# Reading a nanobody's interface with GrpE

The starting design is a nanobody that rests all three CDR loops and part of its framework against GrpE, a nucleotide exchange factor from Bacteroidota. Every structure and binding outcome here is a computer prediction, with nothing measured.

Target sequence: MIAIINQVFEIQQKLQQRGDTIADRNFKRIYHEFETLGYNVIDPAGRDYKETDTDIEATLSGGLSTGMKITRVLKPIIYQADSGLQPLLVQKGIVIAEGEQK

Starting nanobody: QVQLVESGGGVVQPGRSLRLSCAASGFTFYILFMGWYRQAPGKQRELVARIFIRTGAKNYADSVKGRFTISRDNSKNTMYLQMNSLKPEDTAVYYCAAFATFRSSPPSLYWGQGTQVTVSS

Predicted structure:
């Protein structure tokens, strides 16, 4: 399941980078099915990077270590919300974080 | 912070219906899902129903499928649980929950105070 989610996420990102919306309804339905199975797929792009974050693994690309943001997402954050109490983190986001260049 | 306030609990006879409401308020930018959990005396808290905010996908515990319906009213920021064909084993404290993130924080699960549902003759 995780590998399938990763491929769907990558395809969606490639289309978004081209501004192509032809498959938007298909992605909405696919993500609906993932959620029906209990998977929550999170894109952390634009989030502030904190070294203490437990839901991502970041590569730091250039710039200062302060004011860093997640600028590129290679793999999404995935939670599995099963019938239990707590959602389980089943994949950390794999991201690139960048600081402000001044 | 998200604040969750449940209402609609009570004492009813088997076979009757109840509708629970959960009003979400407070400072929240991103809710991933909302849900209903329940805890009977001496038992662990368990999921009853969940609704995902992005797509509207729903999950139900097997014990309530076909009898309970979760729904959400975006205009009132309120979630509902329609409970039909109630059985004595549905007796529990019912909790509203939200799995949510605030700005640049990892998501957390937030809980309401609970509302008692008692099903007995």
């Amino acid at each position: 399941m995780i590998a399938i989610i990763n491929q769907v996420f990558e395809i969606q990102q490639k289309l978004q980078q081209r501004g192509d919306t032809i498959a938007d309804r298909n992605f909405k339905r696919i993500y609906h099915e993932f959620e029906t199975l209990g998977y929550n797929v999170i894109d952390p792009a634009g989030r502030d990077y904190k070294e203490t974050d437990t839901d991502i693994e970041a590569t730091l690309s250039g710039g200062l270590s302060t004011g860093m943001k997640i600028t590129r997402v290679l793999k999404p954050i995935i939670y599995q919300a099963d019938s239990g109490l707590q959602p389980l983190l089943v994949q950390k986001g794999i991201v690139i974080a960048e600081g402000e260049q001044k | 912070q998200v604040q969750l306030v449940e209402s609609g609990g009570g004492v009813v006879q088997p076979g009757r219906s109840l509708r629970l409401s959960c009003a979400a308020s407070g400072f929240t930018f991103y809710i991933l899902f909302m849900g209903w959990y329940r805890q009977a005396p001496g038992k662990q808290r368990e999921l009853v129903a969940r609704i995902f905010i992005r797509t509207g996908a729903k999950n139900y515990a097997d014990s309530v499928k076909g009898r309970f319906t979760i729904s959400r009213d975006n205009s009132k920021n309120t979630m509902y649980l329609q409970m039909n064909s109630l059985k004595p084993e549905d007796t529990a404290v019912y909790y509203c929950a939200a799995f949510a993130t605030f700005r640049s924080s990892p998501p957390s699960l937030y809980w309401g105070q609970g509302t008692q549902v008692t099903v007995s003759s």

Residues are numbered sequentially along each chain, without an antibody numbering scheme. CDR2 lies against the target helix bearing Y31, H32, E35 and T36, while CDR1 meets target I42, A81 and P87. CDR3 reaches from target Y79, Q86 and P87 to a charged loop around D48, and the framework leans on target S83 and L85. Each mutant is compared with the parent sequence, the best design up to that point.

## CDR3 and the helix-facing side of CDR2

What happens when CDR3 receives L109Y?

Prediction: Binding is expected to be much weaker. Binder L109 rests on target Q86, but with tyrosine the complex cannot be placed reliably. The larger, stiffer ring may not fit, though there are no dependable contacts to check.

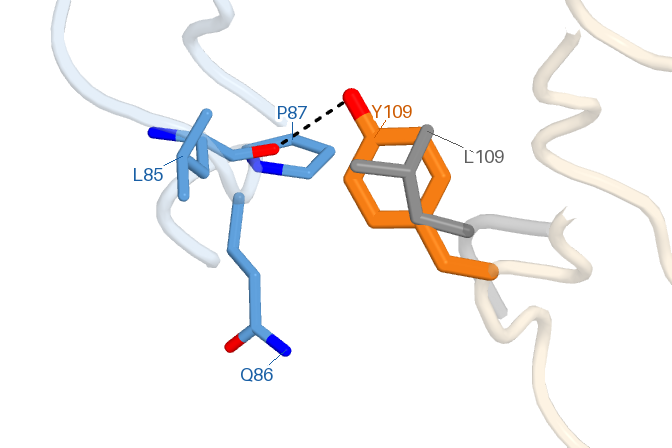
L109Y is shown with the old side chain in gray, the new one in orange, and target L85, Q86 and P87 in blue. Dashes in these pictures mark polar contacts in a single prediction; the text follows the consensus of the predictions, so the two can differ.

Does S105T, in the same loop, make a difference?

Prediction: The predicted effect is neutral. Serine and threonine both just graze target R47 and K50. A salt bridge from binder R54 to target E35 disappears at no evident cost, and the parent sequence stands.

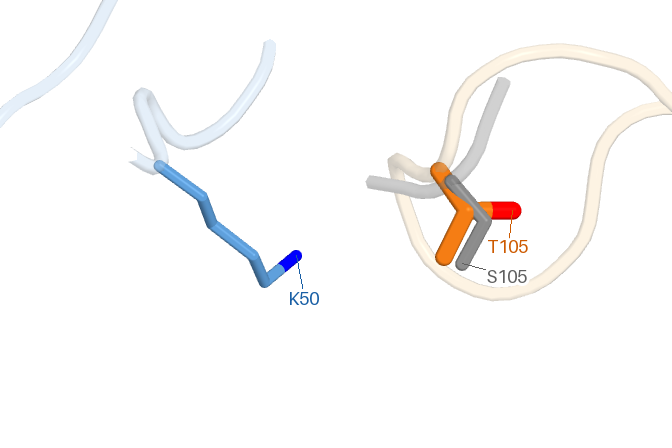
S105T is shown beside target K50.

How does A57W fare in CDR2?

Prediction: Predicted affinity decreases sharply. Binder A57 sits against target H32 and E35, whereas the tryptophan mutant has no trustworthy binding arrangement. The loop probably lies too close to the helix to admit an indole ring.

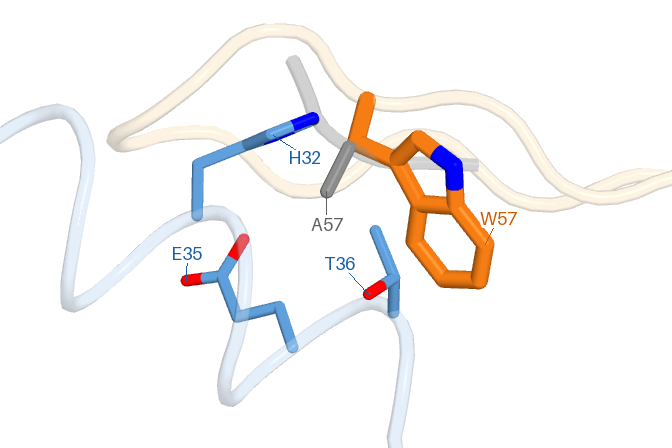
A57W is shown with target H32, E35 and T36.

What if S105G removes that CDR3 side chain altogether?

Prediction: The change is predicted to boost binding. Where serine only brushes the target, the glycine backbone forms a hydrogen bond with target R47, perhaps because glycine lets the loop bend more freely. The gain comes despite losing the salt bridge from binder R54 to target E35 and the backbone hydrogen bond from binder S104 to target K50. G105 enters the parent sequence.

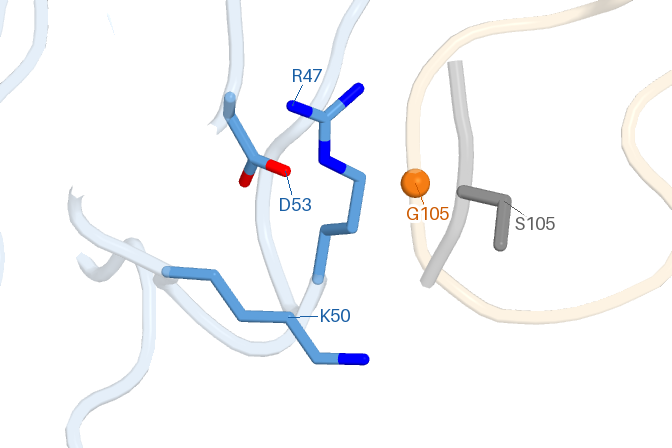
S105G is shown with target R47, K50 and D53.

## CDR1 and the neighboring loops

What does L32N do in CDR1?

Prediction: Predicted binding is stronger, and N32 is carried forward. Leucine touches only target I42, while asparagine lies against both N40 and I42. An amide plausibly suits this partly polar strand better than a hydrocarbon does. Binder N59 also gains a hydrogen bond to the backbone of target E35.

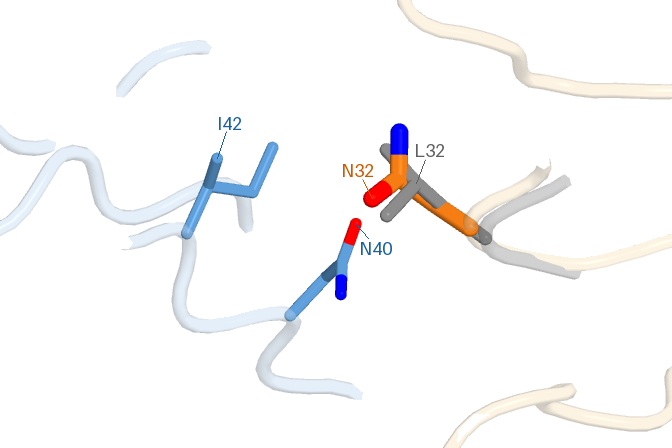
L32N is shown against target N40 and I42.

Back in CDR3, what follows from G105V?

Prediction: The predicted effect is negative, so glycine stays. Valine loses the backbone hydrogen bond to target R47 and finds no lasting contact, and the bond from binder N59 to target E35 also goes. A branched side chain restricts the backbone, which fits the idea that this position benefits from flexibility.

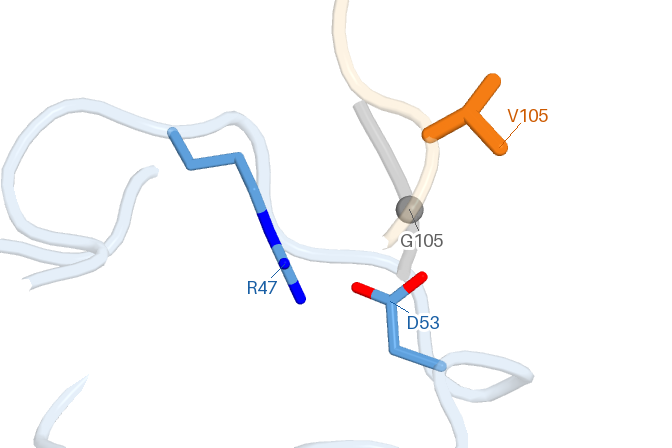
G105V is shown with target R47 and D53.

Does trimming a CDR2 side chain with I53A matter?

Prediction: Predicted affinity is about the same. Neither isoleucine nor alanine keeps in touch with the target, so there is probably little to lose. The parent sequence retains I53.

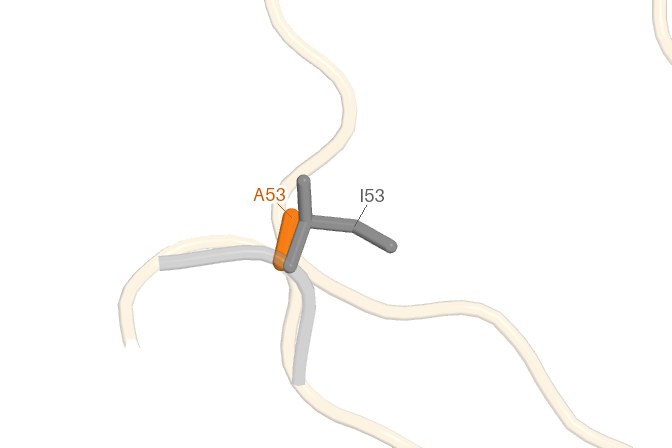
I53A is shown, with no target residue near enough to draw.

## Along CDR3

What comes of exchanging one hydrophobic residue for another with F99L?

Prediction: This change is predicted to diminish binding greatly. Binder F99 presses against target Y79 and P87, while leucine hardly reaches P87. CDR1 suffers too, as N32 loses target I42 and F33 loses target A81. The broad aromatic ring appears both to fill this patch and to support the neighboring loop.

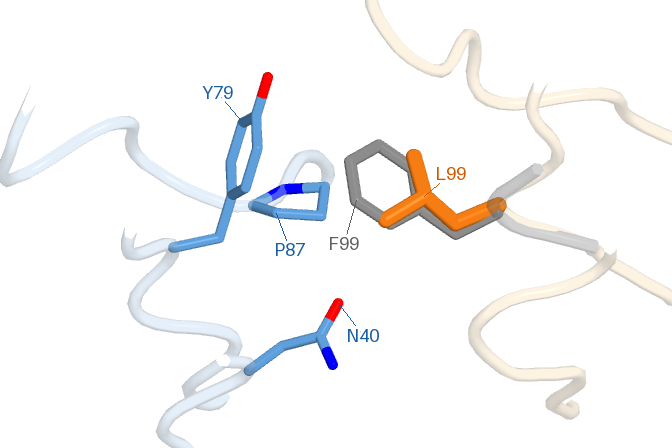
F99L is shown among target N40, Y79 and P87.

How about adding a methyl group with S104T?

Prediction: Predicted binding is essentially unchanged, and serine remains. In this parent sequence, S104 only skims target R47, D48 and K50. Threonine is similarly loose against R47 and D48.

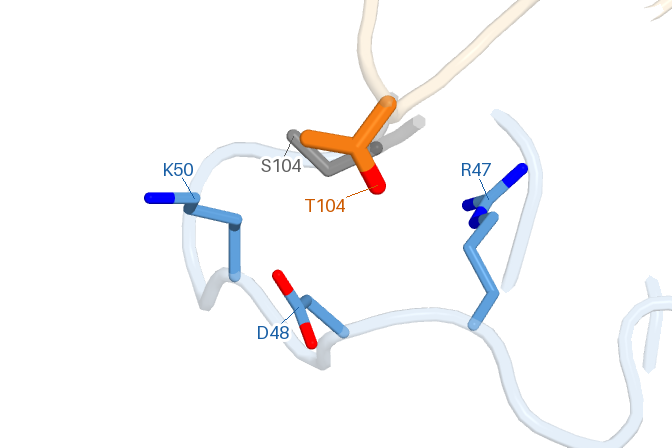
S104T is shown near target R47, D48 and K50.

What should we expect from A100V?

Prediction: Predicted affinity increases, and V100 joins the parent sequence. Neither residue contacts the target steadily, so the benefit is probably indirect, with valine shaping CDR3. Binder R103 gains a hydrogen bond between its backbone and that of target D48, binder S104 settles against D48, and framework W111 meets target L85. The bond from binder N59 to target E35 is lost.

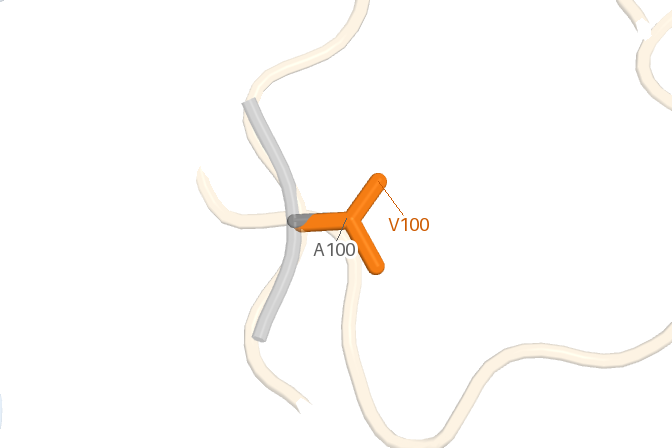
A100V is shown, with no target residue close enough to include.

With V100 in place, how does S104T behave?

Prediction: The predicted effect is again neutral. Serine now rests on target D48, and threonine loosens this to a glancing touch, while binder R50 gains a salt bridge with target D82. These shifts may offset each other, and the change is not kept.

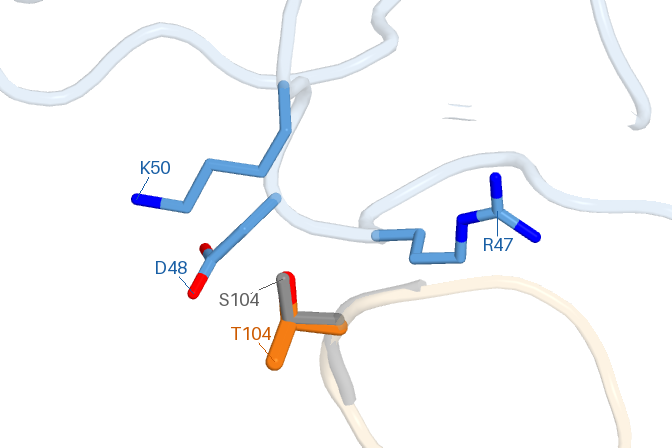
S104T is shown alongside target R47, D48 and K50.

## Polar contacts across the three loops

What does N59H bring to CDR2?

Prediction: Predicted affinity holds level, so N59 stays. Asparagine hydrogen-bonds to the backbone of target T36. Histidine bonds to the backbone of target E35 instead and leans on T36, while binder L109 loses its contact with target Q86. Either polar side chain seems able to serve this end of the helix.

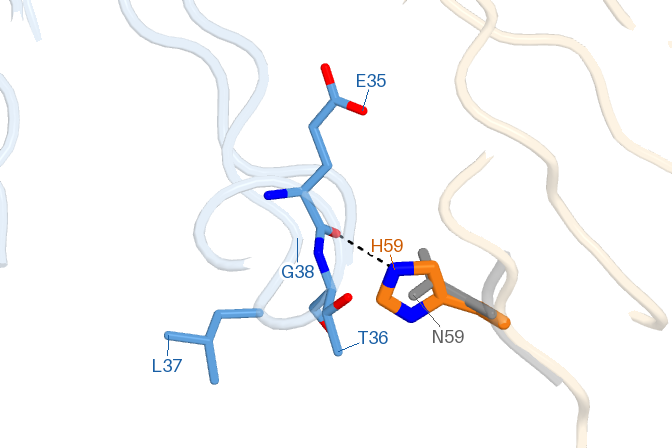
N59H is shown with target E35, T36, L37 and G38.

What happens when R103E reverses a charge in CDR3?

Prediction: Predicted binding hardly moves, and arginine is retained. Binder R103 forms a salt bridge with target D48 but also lies near positively charged target K69. Glutamate gives up both the attraction and the repulsion, which may cancel, and preserves the backbone hydrogen bond to D48.

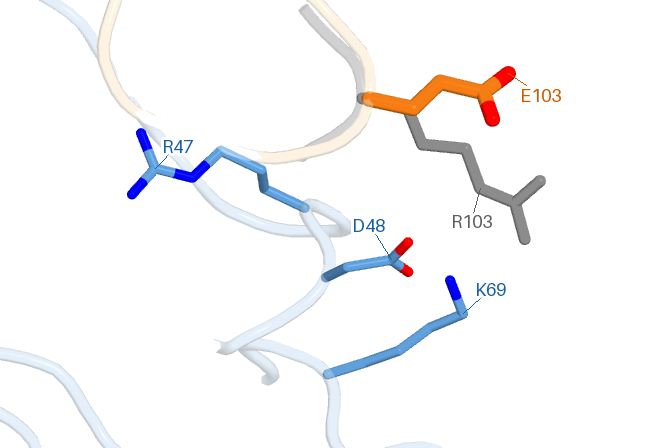
R103E is shown with target R47, D48 and K69.

And if N32L returns leucine to CDR1?

Prediction: Predicted binding is weaker, so asparagine stays. Leucine keeps target I42 but gives up target N40. This mirrors L32N and suggests that the preference for asparagine persists with V100 present.

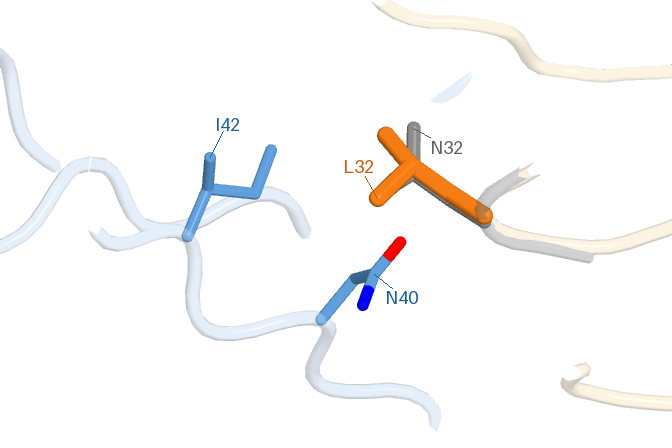
N32L is shown against target N40 and I42.

## The target helix and the edge of CDR1

Does R54K, which preserves a positive charge in CDR2, alter anything?

Prediction: The predicted effect is negligible. Arginine lies against target Y31, whereas lysine makes only fleeting contact with target K28, Y31 and E35. The arginine contact seems to contribute little, though R54 remains in the parent sequence.

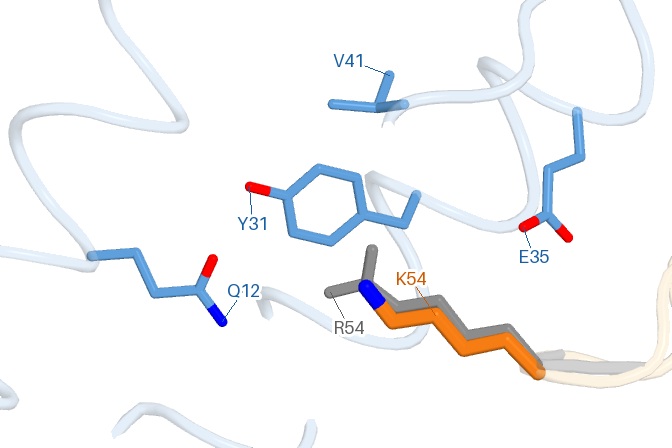
R54K is shown with target Q12, Y31, E35 and V41.

One position along, what does T55K do?

Prediction: Predicted affinity decreases, and threonine is kept. Binder T55 nestles against target Y31, H32 and E35 and hydrogen-bonds to E35. Lysine touches these residues too, but bonds to E35 through its backbone, as binder A57 now does. It also meets target K28, while binder R54 loses target Y31. Losing threonine's hydroxyl and bringing like charges together may outweigh the added contacts.

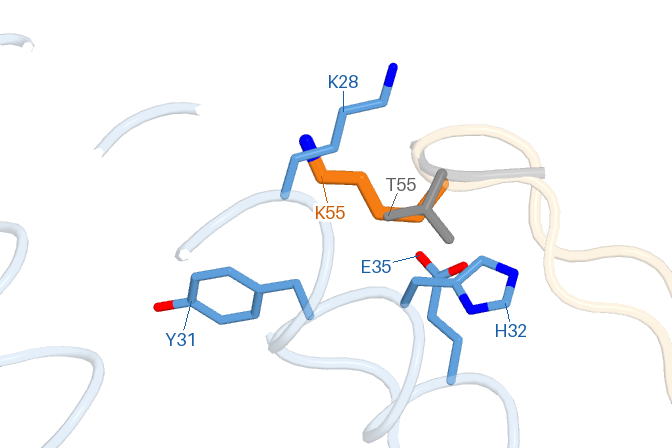
T55K is shown with target K28, Y31, H32 and E35.

What is the effect of Y30S in CDR1?

Prediction: Predicted binding stays much the same, and Y30 is retained. Neither residue has a lasting target contact. Binder N32 loses target N40 without evident penalty, so that contact alone may not explain asparagine's advantage.

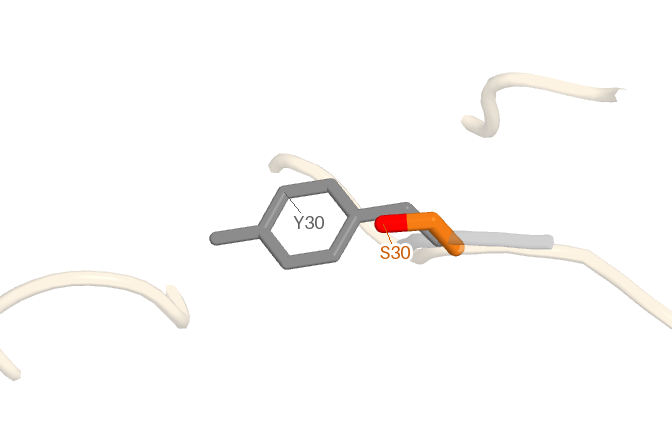
Y30S is shown, with no target residue within drawing distance.

## The whole interface

The best design of the series is L32N/A100V/S105G. Its predicted binding is far stronger than that of the starting design, and its interface is modelled with confidence.

Final nanobody: QVQLVESGGGVVQPGRSLRLSCAASGFTFYINFMGWYRQAPGKQRELVARIFIRTGAKNYADSVKGRFTISRDNSKNTMYLQMNSLKPEDTAVYYCAAFVTFRSGPPSLYWGQGTQVTVSS

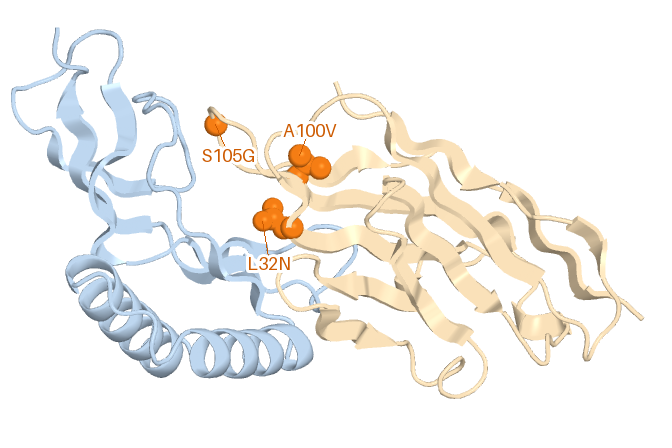
The final complex is shown with the target in pale blue, the binder in pale orange, and the side chains that differ from the start as orange spheres.

What, then, does GrpE want from a binder? The predictions favor an aromatic ring at binder position 99 against target Y79 and P87. Around it, binder F33 covers target A81 and P87, binder P107 meets target I42 and Y79, and framework Y37, R45 and W111 gather on target L85. Against the target helix, they favor compact binder residues, with threonine at 55 and alanine at 57. On the strand bearing target N40 and I42, they prefer asparagine to leucine at binder position 32.

In CDR3, glycine at 105 and valine at 100 are favored, apparently because they help the binder's backbone reach target R47 and D48. Binder positions 30, 53, 54, 59, 103 and 104 tolerate the changes tried without predicted gain. The predictions argue against valine at 105 and lysine at 55, and most strongly against leucine at 99, tryptophan at 57 and tyrosine at 109.